# Designing a minibinder against ribosome-binding factor A

A phenylalanine on a strand of ribosome-binding factor A marks this site, alongside a methionine, several small polar residues and flanking helices. The binder is a helical protein of 90 residues.

Target sequence: MDATRQNKIDRLIQKVLGEIFQLKSRSLFDGAMITVTRVNVTKDLSLARVYLSLFATKDQQALIVKIKASSKEIKRELAAKVKNQLRLMPELEYFLDDSLDYIENIDKLLKQ

Starting binder: NNKDFLDAARSTKKKVPPAQKLYFIGKLIETAIALGLPESAEDEIEEIIDEIIDEIEDEDEKENYELNKDYFLDFLAEGLKKKKAKKAAQ

All structures and outcomes here are computed, and none is confirmed by experiment. Each trial makes substitutions in the binder and is compared with the best design so far.

## What happens with leucine in place of Gly26 and phenylalanine in place of Ile29?

The result is a large predicted loss. On helix 2, Gly26 grazes target Met33 and Phe55, while Ile29 rests on that methionine. The variant cannot be placed reliably, so crowding is only a possible explanation.

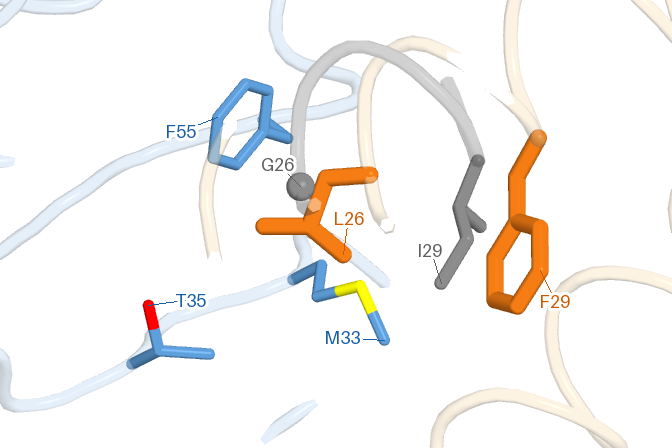
Leucine in place of Gly26 and phenylalanine in place of Ile29 (old gray, new orange), with target Met33, Thr35 and Phe55 (blue). Only one of the repeated predictions is pictured each time, with dashes for its possible hydrogen bonds; the text goes by what most predictions agree on, which may be fewer bonds.

## What about phenylalanine in place of Gln20, tyrosine in place of Gly26 and lysine in place of Leu67?

These are predicted to be very harmful. Originally, loop residue Gln20 meets target Ser99 and Tyr102, and Leu67 on helix 4 meets target Lys15. No dependable complex emerges, though bulk at 26 or repulsion between lysines might contribute.

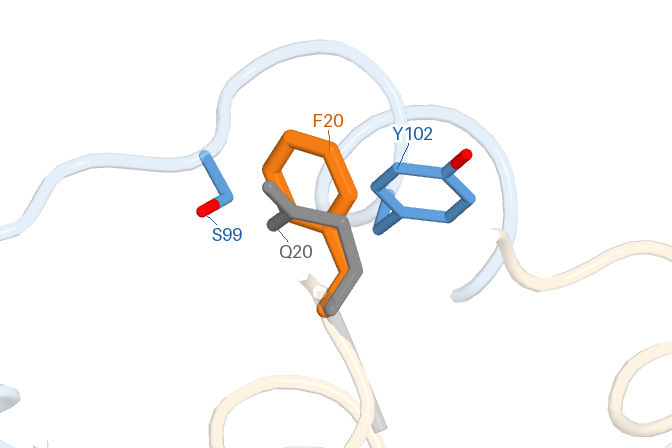
Phenylalanine in place of Gln20, overlaid on the earlier pose, with target Ser99 and Tyr102.

## How do leucine in place of Glu30 and lysine in place of Leu67 fare?

They bring a large predicted loss and an uncertain docking position. Glu30 lies against target Phe55 and hydrogen-bonds to the backbone of target Ala56, a bond that leucine's side chain cannot make.

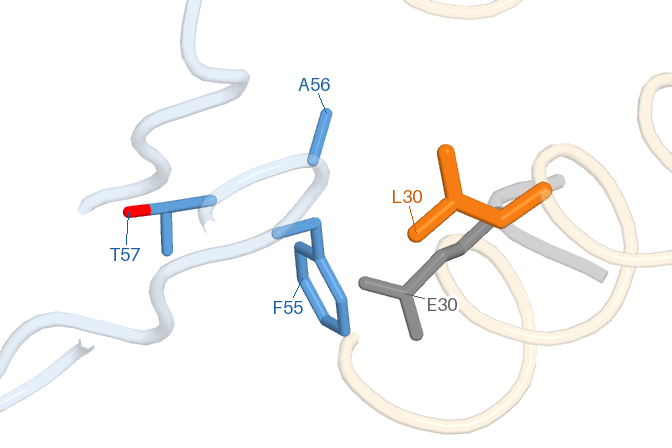
Leucine in place of Glu30, with target Phe55, Ala56 and Thr57.

## What follows from methionine in place of Lys15, valine in place of Tyr71 and leucine in place of Phe75?

A large predicted loss follows, with no trustworthy structure. Binder Lys15 only brushes target Tyr102, but both helix 4 rings cover target Met33, which smaller side chains may leave exposed.

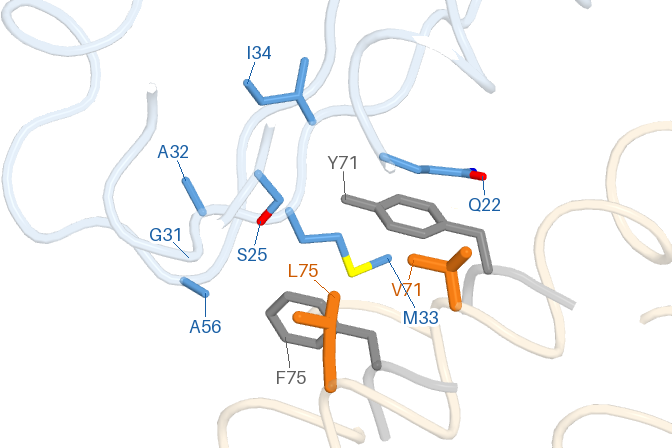
Valine in place of Tyr71 and leucine in place of Phe75, with target Gln22, Met33 and Ala56.

## What do tyrosine in place of Leu35 and tyrosine in place of Asp60 do?

They are predicted to be harmless but bring no gain, and are not kept. Position 35 gives up target Leu110, while Tyr60 stays against target Arg11 and adds a hydrogen bond to its backbone. The effects may cancel.

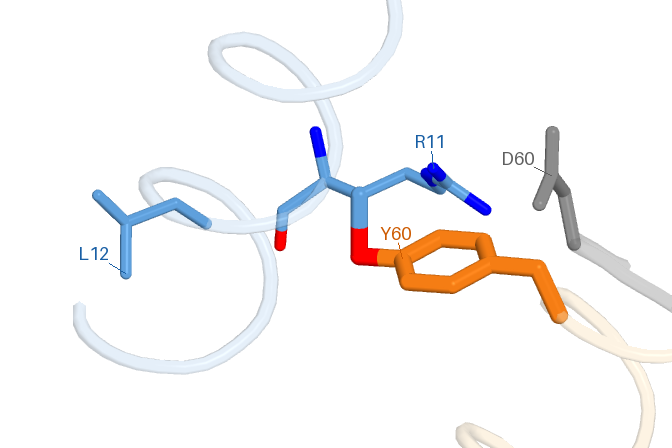
Tyrosine in place of Asp60, with target Arg11 and Leu12.

## What about serine in place of Thr12, serine in place of Leu22 and valine in place of Gly26?

This trial is a predicted loss, and the binder's placement is unclear. Serine may cover target Thr37 less well than Leu22 does, and branched valine may crowd position 26. Thr12 has little contact to lose.

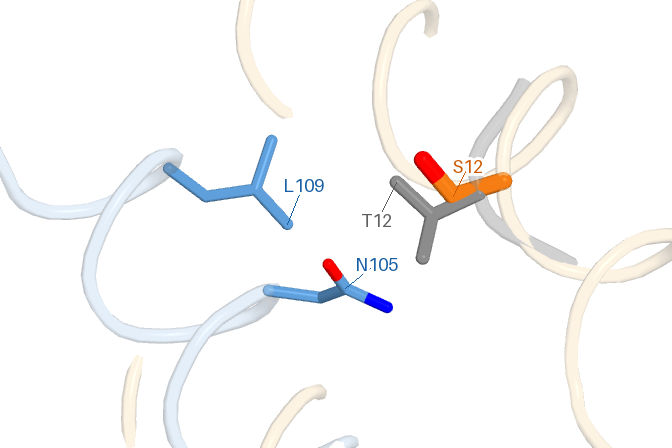
Serine in place of Thr12, overlaid on the earlier pose, with target Asn105 and Leu109.

## How do tryptophan in place of Tyr23, methionine in place of Gly26 and tryptophan in place of Ile29 fare?

They are predicted to be harmful. Tyr23 already reaches target Phe55 and Ile103, and Ile29 reaches target Met33. Three enlargements may overfill this face of helix 2, but no reliable structure shows it.

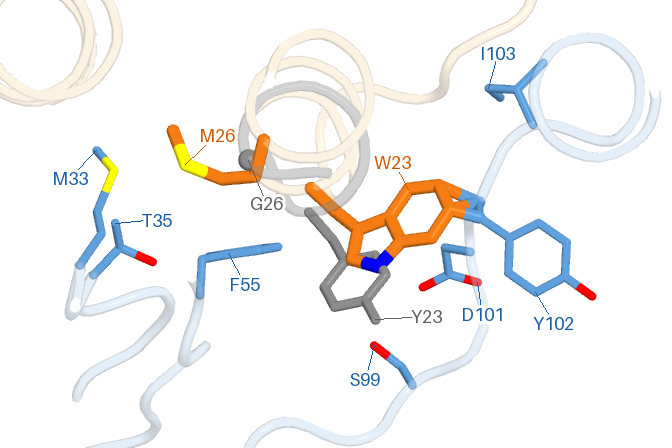
Tryptophan in place of Tyr23 and methionine in place of Gly26, with target Met33, Phe55 and Ile103.

## What comes of valine in place of Thr12 and tyrosine in place of Asp60?

The prediction is essentially unchanged, so neither is kept. On helix 1, Val12 turns a glancing contact into nonpolar packing with target Ile106 and Leu109, and Tyr60 still meets target Arg11. Extra contact need not mean a gain.

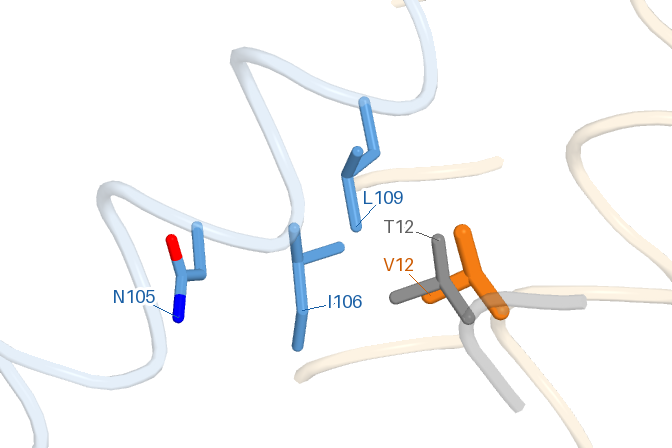
Valine in place of Thr12, with target Asn105, Ile106 and Leu109.

## What happens with lysine in place of Ala8 and asparagine in place of Tyr23?

The pair gives a predicted gain and is carried forward. Position 8 shifts from target Leu109 to Leu110 and Gln112. Where Tyr23 leaned on target Phe55 and Ile103, Asn23 hydrogen-bonds to target Ser53, Asp97 and Ser99. A compact amide plausibly suits this polar cluster, though neither substitution is tested alone.

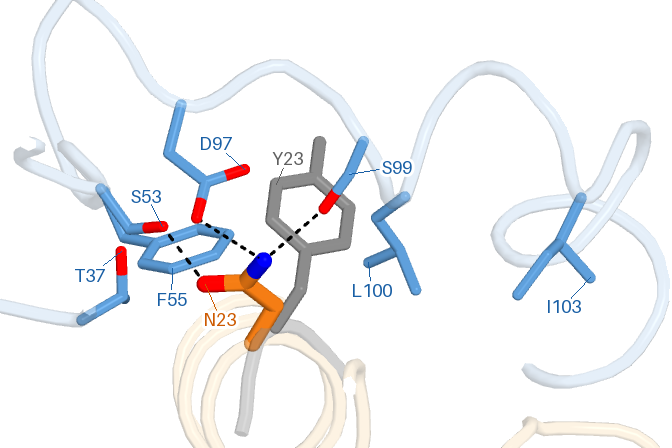
Asparagine in place of Tyr23, with target Ser53, Asp97 and Ser99.

## What about glutamate in place of Gln20, tyrosine in place of Asn23 and phenylalanine in place of Gly26?

A predicted loss results. Glu20 trades target Ser99 and Ile103 for Tyr102 and Asn105. Phe26 reaches target Phe55, but position 23 loses its hydrogen bond to target Ser99 and Leu22 leaves target Thr37, suggesting that the rings displace helix 2.

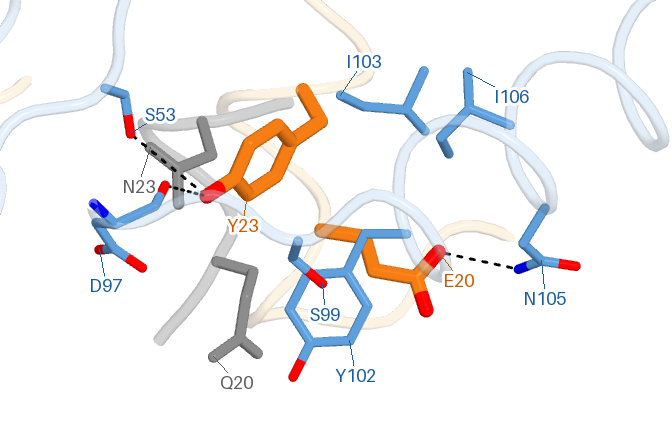
Tyrosine in place of Asn23 and glutamate in place of Gln20, with target Ser53, Tyr102 and Asn105.

## What do aspartate in place of Thr12 and leucine in place of Phe75 do?

They cause a large predicted loss. Position 12 largely withdraws from target Ile106 and Leu109, probably poor neighbors for a charge. Leu75 retains target Met33 but misses Ala32 and Ala56.

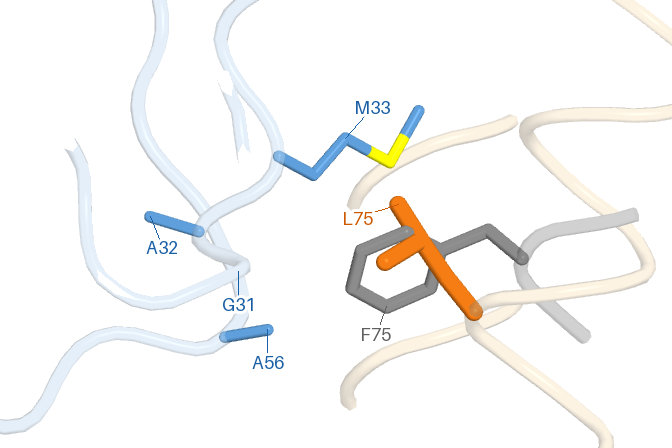
Leucine in place of Phe75, with target Ala32, Met33 and Ala56.

## How do tyrosine in place of Asn23, glutamate in place of Gly26 and lysine in place of Leu67 fare?

The combination is predicted to be very harmful. Tyr23 still hydrogen-bonds to target Asp97 and Ser99, Glu26 takes over target Ser53, and Lys67 moves from target Lys15 to Glu19. These contacts do not explain the loss, though burying glutamate could be costly.

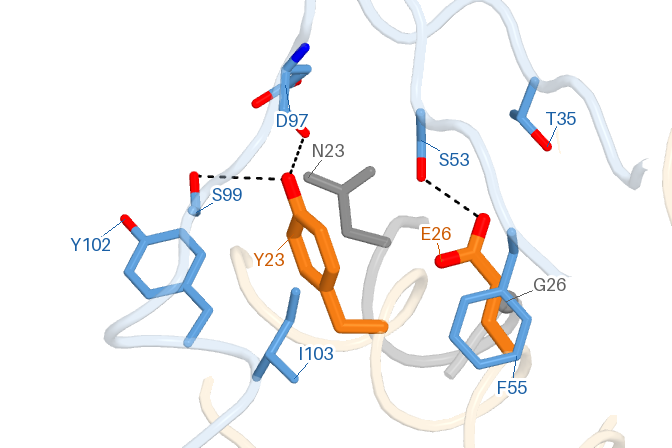
Tyrosine in place of Asn23 and glutamate in place of Gly26, with target Ser53, Phe55 and Asp97.

## What follows from valine in place of Leu22 and glutamate in place of Tyr71?

The outcome is a predicted loss. The shorter Val22 keeps target Thr37 but loses Thr35. Glu71 gives up target Met33 and sits near target Glu19, where like charges probably repel.

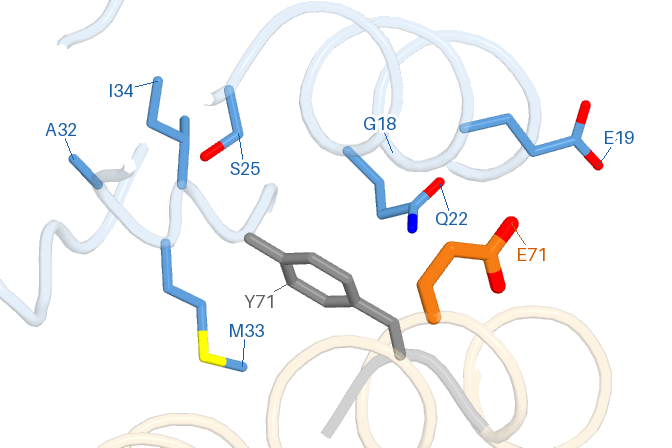
Glutamate in place of Tyr71, with target Glu19, Gln22 and Met33.

## What about leucine in place of Lys8, leucine in place of Gly26 and tyrosine in place of Thr31?

The predicted loss is large. Leu26 presses on target Met33, Thr35 and Phe55, Tyr31 gains a hydrogen bond to target Asp107, and Leu8 shifts to target Asn105, Ile106 and Leu109. Neighboring contacts rearrange, so the added packing may disturb the overall fit.

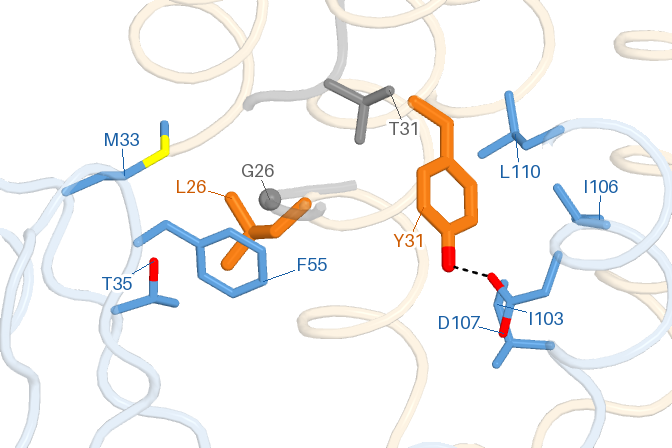
Tyrosine in place of Thr31 and leucine in place of Gly26, with target Met33, Phe55 and Asp107.

## What comes of histidine in place of Phe72 and alanine in place of Lys81?

Together they are predicted to be helpful, and both are kept. His72 preserves the ring contact with target Met33 and adds a hydrogen bond to target Thr35. That bond is a plausible cause, but Ala81 could act indirectly despite making no lasting target contact.

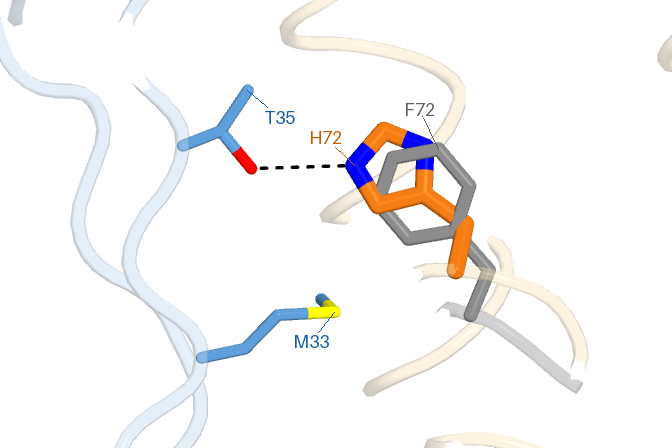
Histidine in place of Phe72, with target Met33 and Thr35.

## What happens with phenylalanine in place of Leu28, glutamine in place of Glu30 and leucine in place of Phe75?

This trial yields a large predicted loss. Phe28 finds no stable partner, Gln30 loses the backbone hydrogen bond to target Ala56, and Leu75 again misses target Ala32 and Ala56. Releasing these target loops may be the cost.

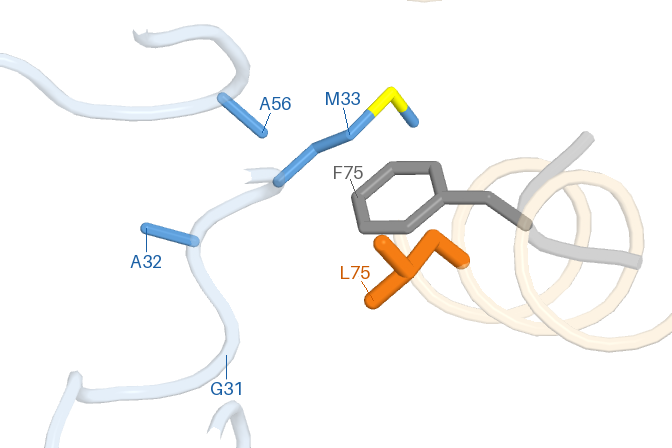
Leucine in place of Phe75, with target Ala32, Met33 and Ala56.

## How do lysine in place of Asp4, tyrosine in place of Leu22 and phenylalanine in place of Leu67 fare?

They bring a large predicted gain, and all are carried forward. Lys4 newly reaches target Leu109, Tyr22 keeps target Thr35 and Thr37, and Phe67 moves from target Lys15 onto Gly18, Glu19 and Gln22. That glycine may leave room for a flat ring, though the credit cannot be divided.

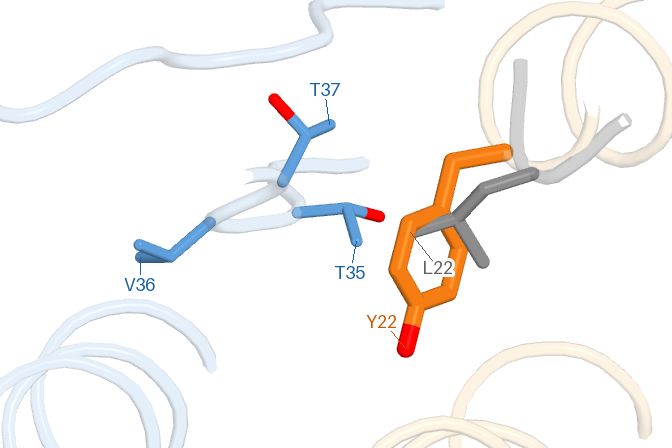
Tyrosine in place of Leu22, with target Thr35, Val36 and Thr37.

## What do glycine in place of Lys15 and arginine in place of Phe75 do?

They are predicted to be very harmful. Gly15 loses target Tyr102. Arg75 gains hydrogen bonds to target Ser25, Gly31 and Ala32, but leaves target Ala56 and approaches target Arg26, which probably repels it.

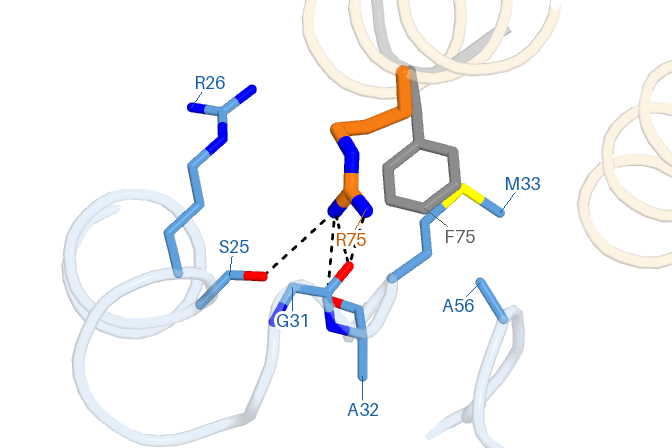
Arginine in place of Phe75, with target Ser25, Arg26 and Met33.

## What follows from leucine in place of Ala9 and alanine in place of Tyr71?

A large predicted loss follows. Leu9 gains target Leu110, but Ala71 loses target Met33 and the hydrogen bonds to the backbone of target Ala32 and Ile34. Tyrosine's ring and hydroxyl may both matter.

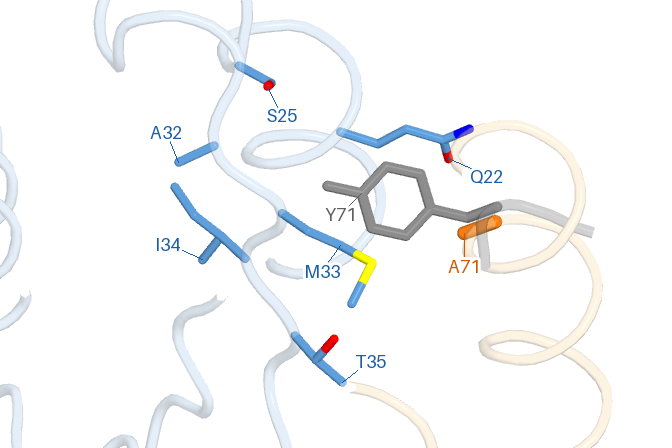
Alanine in place of Tyr71, with target Ala32, Met33 and Ile34.

## What does this target want from a binder?

The best design overall is: NNKKFLDKARSTKKKVPPAQKYNFIGKLIETAIALGLPESAEDEIEEIIDEIIDEIEDEDEKENYEFNKDYHLDFLAEGLAKKKAKKAAQ

It carries Lys4, Lys8, Tyr22, Asn23, Phe67, His72 and Ala81, for a large predicted gain over the start and a confidently modelled interface.

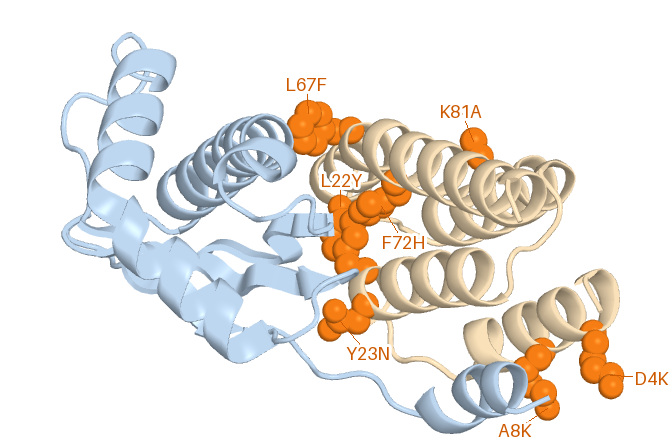
The final complex, with the target pale blue, the binder pale orange and substituted side chains as orange spheres.

On helix 2, the predictions favor tyrosine at 22 over target Thr35 and Thr37, a compact amide at 23 for target Ser53, Asp97 and Ser99, and glutamate at 30 for the backbone of target Ala56. Glycine looks safest at 26, since every trial replacing it loses, though always alongside other substitutions.

On helix 4 they favor rings: Phe67 against the target helix, and Tyr71, His72 and Phe75 around target Met33, with Tyr71 and His72 also supplying hydrogen bonds. On helix 1, Lys4, Lys8 and Thr12 cover the patch around target Ile106 and Leu109. The predictions discourage shrinking binder positions 22, 71 or 75, and placing aspartate at 12, lysine at 67, glutamate at 71 or arginine at 75.